Client: The target is the WYL domain-containing protein from Crateriforma: MTERELKRMRSLLMKASDPDRYAARIQYIDADGKVTDRIISPIRMTTPTTVRALCLQREEVRQFRLASIRTIELVPAHEVTMGRESEW

The starting antibody Fv is: VH: QVQLQQSGPEVVKPGASVKMSCKASGYTFTDRKLHWVRQKPGQGLDWIGYIRPKDGKTDYDEKFKGKATLTSDTSTSTAYMELSSLRSEDTAVYYCARGMKGFKGIGQLSYWGQGTLVTVSS VL: DIVMTQSPDSLAVSLGERVTMNCKSSQSLDNYFGGADLLAWYQQKPGQSPKLLIYWLSRRASGVPDRFSGSGSGTDFTLTISSVQAEDVAVYYCQQWDEPLTFGGGTKLEIK

A model of the two together, with the target as the first chain:
């Protein structure tokens, strides 16, 4: 992972941390090597390469290794909260 | 409107087990974790654990491992808690609860059942 | 686990008084991004289930009067009632969720 890629990722995570404006949609490689889709609200960096975030699908706080994030994009908060209660 | 309706009070003897229910309505049952909380008479709140009905995943506070077992039945939108090897100190009101939808549902419990009183007496 | 300690254990005030009650965590709950601060406050009236008052440190839950407010940072958190009403007689609990979910011991509010 290049320094430019890390800098871009940290910038996007910072912007996504305002849960009233944005979330981050990520493809994440878990410990088993599976690619999973997550929608997260970053809280804080725990190390220079690890972020702690609310995970919408898991309804919990989780830690994510930046190196395991294959893709990341900002999603407007209204797109996350516009679904019915039964849709996430 | 979200409702959590719990089963009625139980009076049991020491050493017995009890299984209580929490029936959910007003939302899609599999969309939310359900938490369980104990309140002993005149005391505060103790988090017991949660169940995620979508896949049956559970997590427990350490002091309730081996004491509480959380299950659910998605066909009836009902969560269950079984307490085993009951003692007098297990006398308490037991609540089920869930958070709001979305990210706001992480970090708080906004919907509570009415509680189930379990009395353990000789 | 993060231990939440509330003070005082109880207090009695006159109607219309400003009340503060404190919650202290055994570890910092600081959030560097300014995202969600996972601290909540609950009100429990005699014979009732707990009711959420404040979530994410300072956000009022639906239907909670403006006289209730939450604040704090680090390890020190405060619930404030700006003008106490008769219906505010209750026990108040703080709660954190940074892992695992834990509650404070409660503060009992009474009216003189």
């Amino acid at each position: 992972m290049t320094e430019r890629e890390l800098k871009r990722m940290r910038s996007l995570l910072m912007k996504a941390s305002d849960p009233d404006r944005y979330a981050a949609r990520i493809q994440y490689i878990d410990a088993d090597g599976k690619v999973t889709d997550r929608i997260i609200s970053p809280i804080r960096m725990t190390t220079p390469t690890t972020v702690r975030a609310l995970c919408l699908q898991r309804e919990e706080v989780r830690q994510f290794r930046l190196a395991s994030i294959r893709t990341i994009e900002l999603v407007p908060a209204h797109e996350v909260t516009m679904g019915r209660e039964s849709e996430w | 409107q979200v409702q959590l309706q719990q089963s009625g009070p139980e009076v049991v003897k020491p050493g017995a087990s009890v299984k209580m229910s929490c029936k959910a309505s007003g939302y899609t049952f599999t969309d939310r974790k359900l938490h369980w909380v104990r309140q002993k008479p005149g005391q505060g709140l103790d988090w017991i654990g949660y169940i995620r009905p979508k896949d049956g995943k559970t997590d427990y506070d350490e002091k309730f491992k081996g004491k509480a077992t959380l299950t659910s039945d998605t066909s009836t939108s009902t969560a269950y808690m079984e307490l085993s090897s009951l003692r007098s100190e297990d006398t308490a009101v037991y609540y089920c609860a869930r958070g709001m939808k979305g990210f706001k549902g992480i970090g708080q419990l906004s919907y509570w059942g009415q509680g189930t009183l379990v009395t353990v007496s000789s | 686990d993060i231990v939440m300690t509330q003070s005082p254990d109880s207090l009695a005030v006159s109607l219309g008084e400003r009340v503060t009650m404190n919650c202290k965590s055994s570890q910092s709950l600081d959030n560097y991004f300014g995202g969600a601060d996972l601290l909540a406050w609950y009100q429990q009236k005699p014979g009732q289930s707990p009711k959420l008052l404040i979530y994410w440190l300072s956000r009022r839950a639906s239907g909670v009067p403006d006289r209730f407010s939450g604040s704090g940072s680090g390890t020190d958190f405060t619930l404030t009632i700006s003008s106490v009403q008769a219906e505010d007689v209750a026990v108040y609990y703080c709660q954190q969720w940074d892992e695992p979910l834990t509650f404070g011991g409660g503060t009992k509010l009474e009216i003189k």

Consultant: Every structure and outcome here comes from computation rather than measurement.

Client: Numbering each chain sequentially, with H: and L: for heavy and light and no prefix for the target, do H:p.Arg98Asn and H:p.Ile106Ser together affect binding at all?

Consultant: Yes, they greatly weaken predicted binding. Beforehand, H:Arg98 forms a salt bridge with Glu85, and H:Ile106, also in CDR-H3, rests against Leu54, Glu59 and Glu60. The mutant cannot be placed reliably, so lost charge, lost hydrophobic bulk or both may matter.

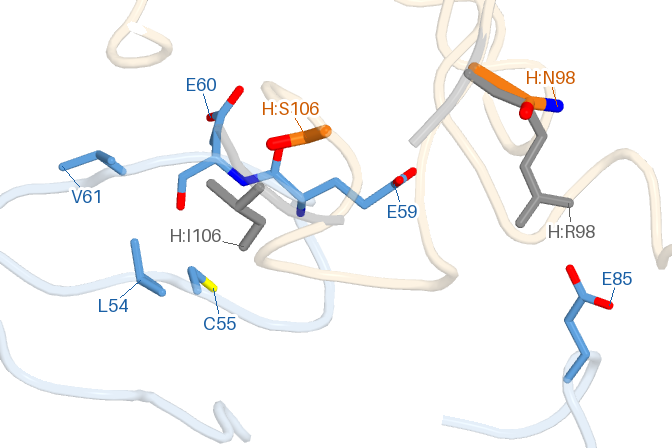
H:p.Arg98Asn and H:p.Ile106Ser are overlaid on the earlier pose, old side chains gray and new orange, with target residues including Leu54 and Glu85 in blue. These views use one predicted model apiece and draw its polar contacts as dashes; some don't hold up in repeat predictions, and the text doesn't count them.

Client: Does a mutant with H:p.Phe103Ile and H:p.Ile106Val gain or lose affinity?

Consultant: It loses much of its predicted affinity. H:Phe103 covers a largely hydrophobic patch comprising Ala23, Ile39, Ile40, Ser41, Leu54 and Leu56. Shrinking both CDR-H3 side chains may leave too little packing, but no dependable pose emerges to confirm that.

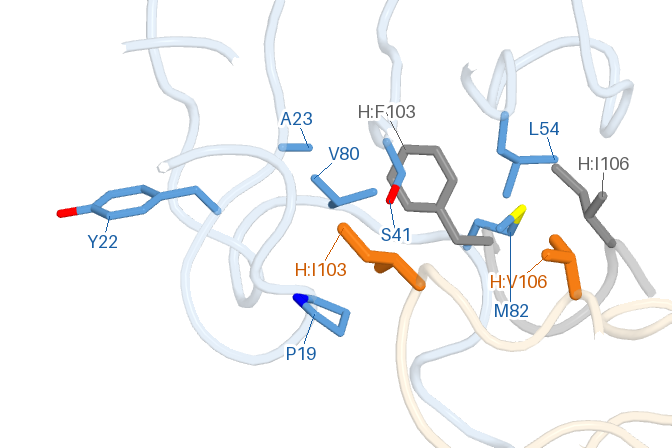
H:p.Phe103Ile and H:p.Ile106Val appear with Ala23, Ser41 and Leu54.

Client: Should H:p.Ile106Phe with L:p.Arg59Tyr and L:p.Asp98Tyr count as a gain of binding?

Consultant: No, a large loss is predicted. H:Phe106 additionally reaches Leu56, but L:Tyr59 trades a salt bridge to Asp20 for a hydrogen bond and packing. L:Tyr98 touches Ile43 instead of bridging to Arg44 and Arg52, and H:Lys33 loses its bridge to Glu60. These charge pairs may outweigh new ones elsewhere, though no swap is isolated.

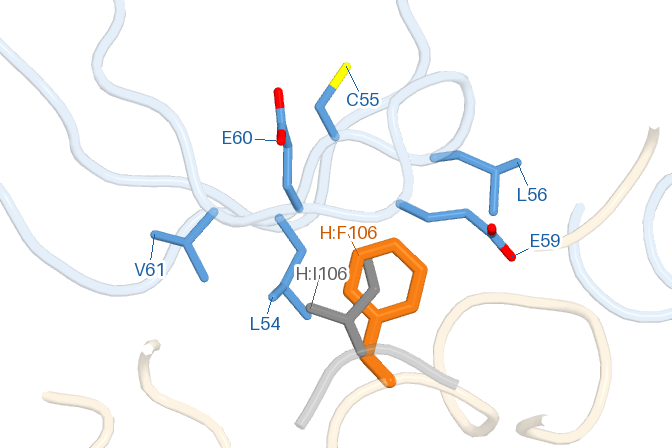
H:p.Ile106Phe is shown beside Leu54, Leu56, Glu59 and Glu60.

Client: Is the mutant combining H:p.Tyr50Ser, H:p.Arg52Pro and L:p.Gly35Leu a poorer binder?

Consultant: No, it is predicted to be about equivalent, and is not kept. H:Tyr50 and L:Gly35 only graze the target, while H:Arg52 sits near the similarly charged Arg58. None of the replacements makes a lasting contact, suggesting peripheral positions.

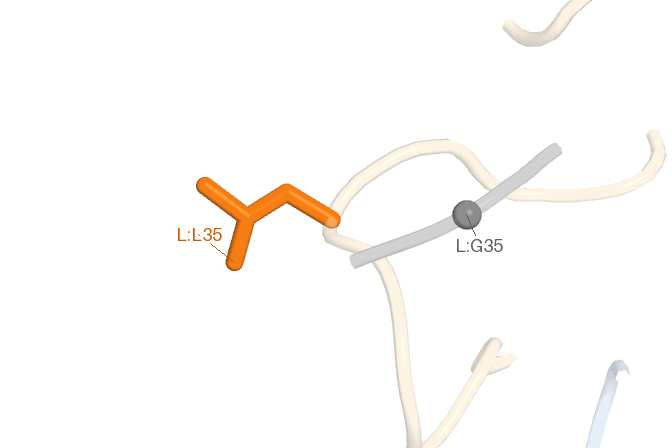
L:p.Gly35Leu is shown with the old binder overlaid on the new pose and no target residue nearby.

Client: Are H:p.Lys33Asp, H:p.Tyr50Arg and L:p.Ala36Leu jointly deleterious?

Consultant: Yes, severely so in the prediction. H:Lys33 in CDR-H1 pairs with Glu60 and hydrogen-bonds to the Arg58 and Glu59 backbones. Aspartate gives these up and puts negative charge beside Glu59, a plausible penalty even though H:Arg50 now pairs with Glu60. L:Leu36 only brushes the target, like the alanine before it. The pose also shifts, so the blame is uncertain.

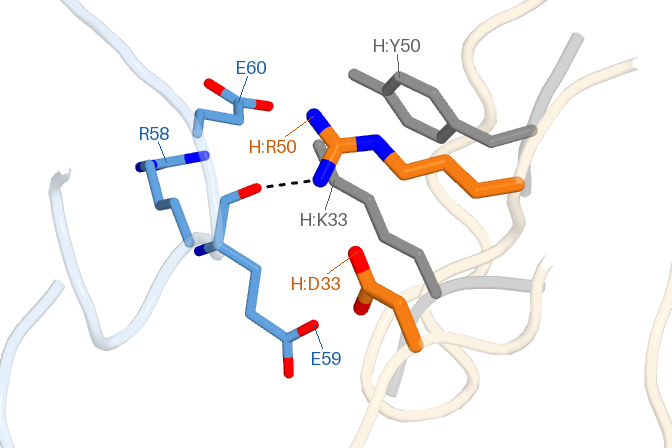
H:p.Lys33Asp and H:p.Tyr50Arg appear with Arg58, Glu59 and Glu60.

Client: Could H:p.Phe103Ile alone give a tighter hold?

Consultant: No, the modelled hold is looser. Isoleucine retains Ile39, Ser41, Leu54 and Leu56 but misses Ala23 and Ile40, and L:Asp98 loses its bridge to Arg44. In this background, the broader ring seems to cover the patch better.

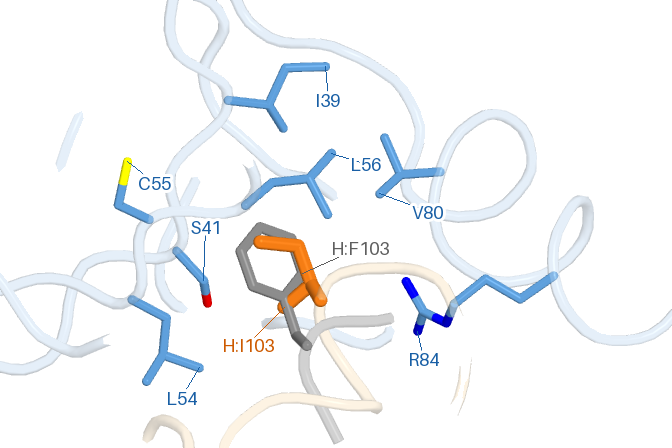
H:p.Phe103Ile is shown among Ile39, Ser41, Leu54 and Leu56.

Client: Does H:p.Arg52Lys do anything to binding?

Consultant: Yes, it weakens predicted binding. Arginine at this CDR-H2 position lies near Arg58, whereas lysine has no stable partner. Separating like charges ought to help, so the contacts do not explain this result.

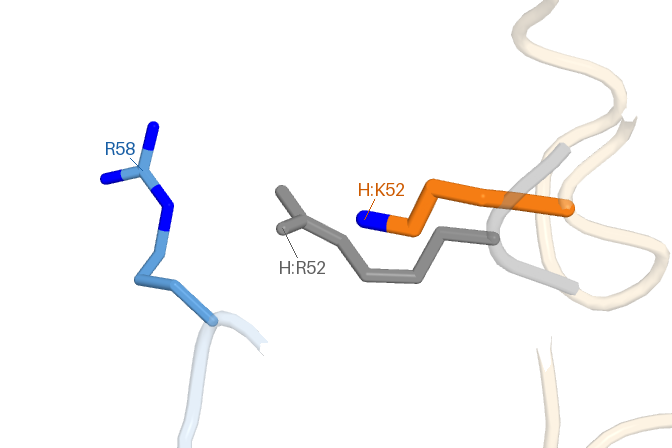
H:p.Arg52Lys is shown with Arg58.

Client: Is affinity gained or lost with H:p.Lys101Ser and L:p.Phe33Pro?

Consultant: Predicted affinity is gained, and this mutant replaces the starting Fv as the working design. H:Ser101 gives up lysine's contact with Glu85 and skims Thr81. In CDR-L1, proline abandons phenylalanine's contacts with Met14, Ser17 and Pro42 through Met45. However, L:Tyr32 now settles against Met14 and Ser17, and L:Asn31 hydrogen-bonds to Arg44. Proline's restricted backbone may position these neighbours better, although either swap could be responsible.

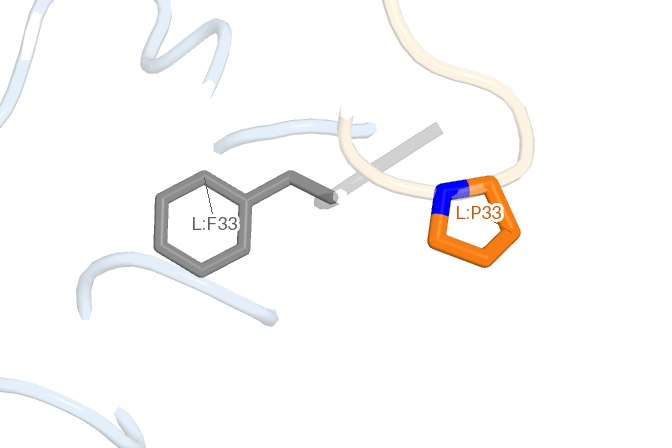
L:p.Phe33Pro is shown with the old binder overlaid on the new pose and no target residue in range.

Client: Is L:p.Gly35Tyr a gain-of-binding swap?

Consultant: No, it is predicted to lose binding. Glycine lightly touches Ser17 and Pro19, while tyrosine presses against both and Ile43, and the pose moves. The ring may gain its contacts at the expense of the overall fit.

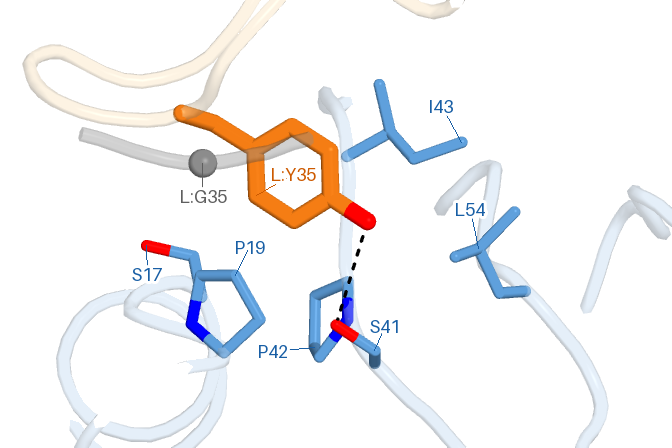
L:p.Gly35Tyr appears with Ser17, Pro19 and Ile43.

Client: Does H:p.Ile106Val make a poorer binder than the working design?

Consultant: Yes, a poorer one by prediction. Valine keeps Leu54 and Glu59 but no longer reaches Glu60. The pose shifts, and H:Lys33 loses its bonds to Arg58 and Glu60. Isoleucine's extra carbon may help seat the binder against this stretch.

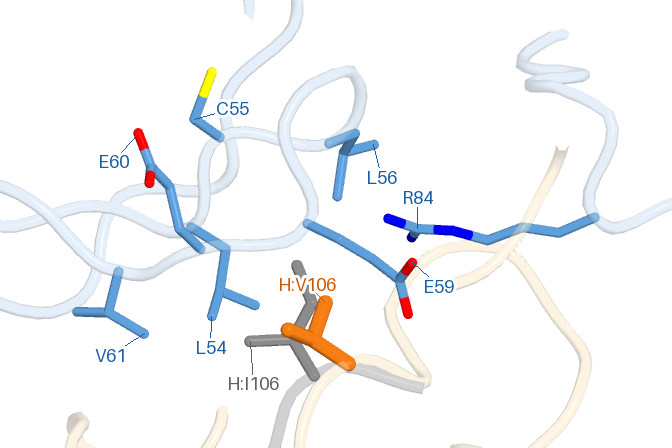
H:p.Ile106Val is shown with Leu54, Glu59 and Glu60.

Client: Is pairing H:p.Gln108Trp with L:p.Tyr32Phe deleterious?

Consultant: Yes, computed binding suffers. Neither H:Gln108 nor H:Trp108 engages the target steadily. L:Phe32 preserves tyrosine's contacts and adds Met45, but the pose changes, drawing H:Phe103 off Ile39 and Ile40 and H:Ile106 off Glu60. The cost looks indirect and could come from either swap.

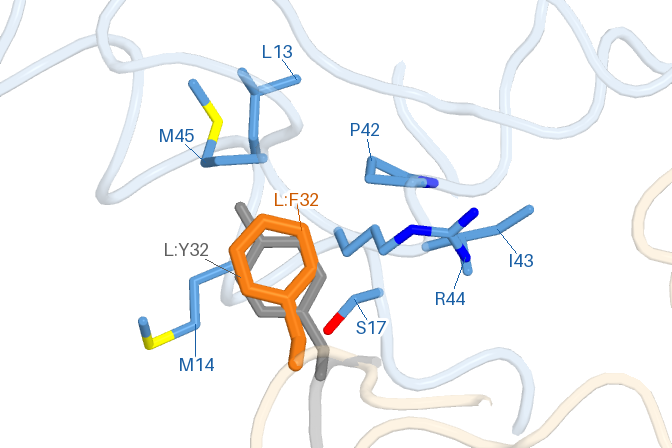
L:p.Tyr32Phe appears with Met14, Ser17, Ile43 and Met45.

Client: Could H:p.Arg52Asn, H:p.Met100Arg and H:p.Phe103Ile tighten the hold?

Consultant: Yes, a tighter hold is predicted, and all three enter the working design. H:Asn52 removes a positive charge near Arg58. Where methionine has no steady contact, H:Arg100 hydrogen-bonds to the Glu87 backbone and lies against Trp88. H:Ile103 loses Ala23 but keeps the rest of its patch and adds a backbone hydrogen bond with Thr81. Since that swap alone hurts the starting Fv, its companions or the altered background probably matter.

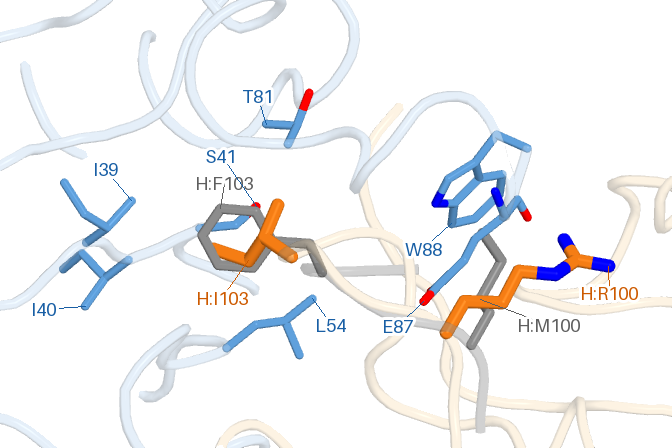
H:p.Phe103Ile and H:p.Met100Arg appear with Ile39, Leu54, Thr81, Glu87 and Trp88.

Client: Does L:p.Tyr32His change binding at all?

Consultant: Yes, predicted binding weakens sharply. Tyrosine nestles against Met14, Ser17, Pro42, Ile43 and Arg44, with a backbone-to-backbone hydrogen bond to Ile43. Histidine merely grazes Arg44 in a shifted pose. Its smaller, more polar ring probably suits this partly hydrophobic surface poorly.

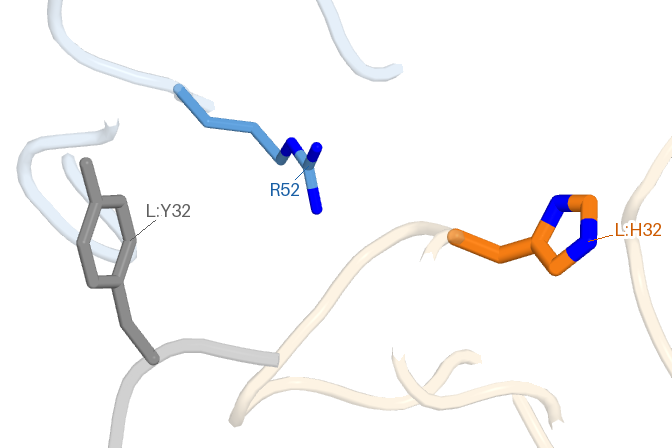
L:p.Tyr32His is shown with the target's Arg52, the old binder overlaid on the new pose.

Client: Does the L:p.Tyr55Val mutant gain or lose affinity?

Consultant: It gains predicted affinity and becomes the working design. This framework tyrosine leans on Trp88, whereas valine has no persistent contact. As the pose shifts, H:Arg32 forms a salt bridge with Glu59, H:Lys33 bonds to that residue's backbone, and H:Ile103 reaches Cys55. Other contacts disappear, including the bridge from H:Lys104 to Asp20, so the benefit may lie in better overall seating.

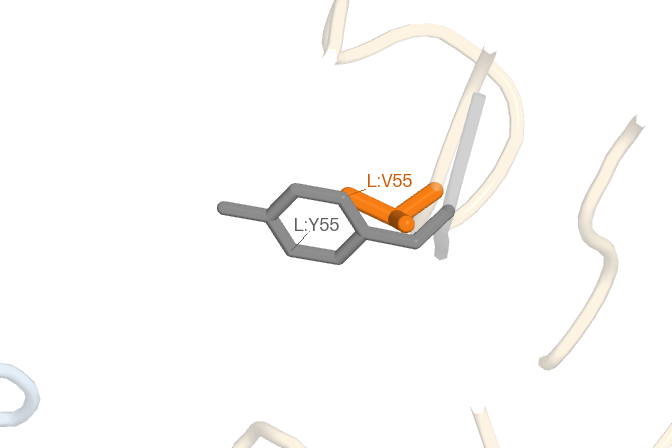
L:p.Tyr55Val is shown with the old binder overlaid on the new pose and no target residue close enough to draw.

Client: Should H:p.Tyr27Val with H:p.Asp31Asn be considered a gain of binding?

Consultant: No, predicted binding falls steeply. In CDR-H1, H:Asn31 removes a negative charge near Glu85 and scarcely meets Glu59 and Gly83. H:Val27 brushes Trp88, where tyrosine has no steady contact. These local changes do not explain the drop, but elsewhere H:Ile103 loses Cys55 and H:Lys104 loses hydrogen bonds to the Ala16 and Asp18 backbones, suggesting an indirect effect.

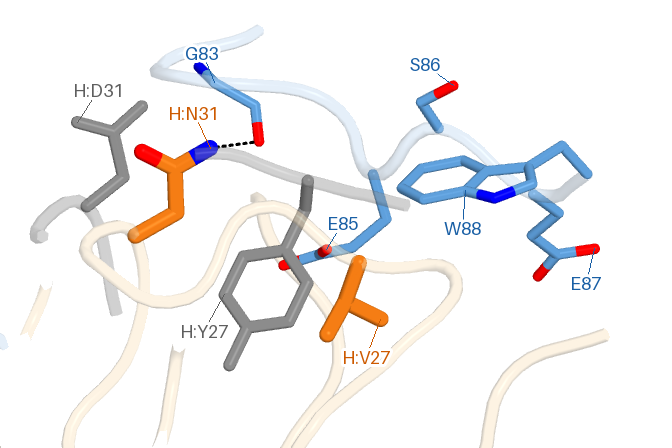
H:p.Tyr27Val and H:p.Asp31Asn appear with Gly83, Glu85 and Trp88.

Client: Which design is best overall?

Consultant: The one carrying H:p.Arg52Asn, H:p.Met100Arg, H:p.Lys101Ser, H:p.Phe103Ile, L:p.Phe33Pro and L:p.Tyr55Val. It is predicted to bind far better than the start, with a confidently modelled interface.

Its sequence is: VH: QVQLQQSGPEVVKPGASVKMSCKASGYTFTDRKLHWVRQKPGQGLDWIGYINPKDGKTDYDEKFKGKATLTSDTSTSTAYMELSSLRSEDTAVYYCARGRSGIKGIGQLSYWGQGTLVTVSS VL: DIVMTQSPDSLAVSLGERVTMNCKSSQSLDNYPGGADLLAWYQQKPGQSPKLLIVWLSRRASGVPDRFSGSGSGTDFTLTISSVQAEDVAVYYCQQWDEPLTFGGGTKLEIK

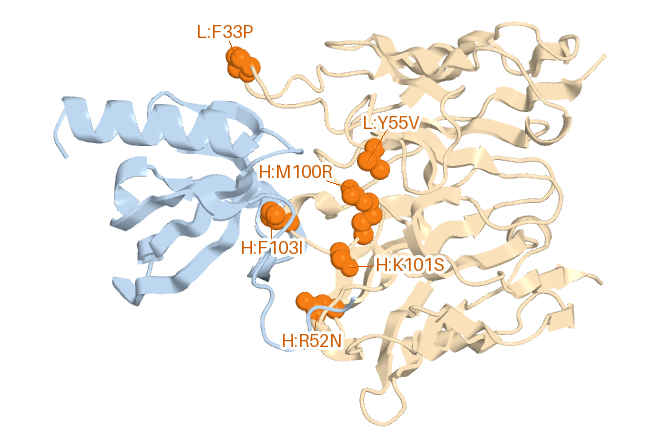
The whole final complex shows the target in pale blue and the binder in pale orange, with changed side chains as orange spheres.

Client: What does this target want from a binder?

Consultant: The predictions favor hydrophobic side chains around Ile39, Leu54 and Leu56: isoleucine at H:106 and, depending on background, phenylalanine or isoleucine at H:103. They also favor the large aromatic L:Tyr32 against Met14, Ser17 and Pro42 through Arg44.

Complementary charges surround this packing in the final model. H:Arg32 and H:Lys33 meet Glu59 and Glu60, H:Arg98 meets Glu87, L:Arg59 meets Asp20, and L:Asp98 meets Arg44 and Arg52. H:Lys104 adds hydrogen bonds to the target's backbone.

The predictions disfavor shortening H:Ile106, histidine at L:32 and tyrosine at L:35. Less certainly, because the swaps come in combinations, they disfavor removing those charges or replacing H:Tyr27 and H:Asp31. They also favor valine over tyrosine at L:55, where giving up one contact appears to let the rest fit better.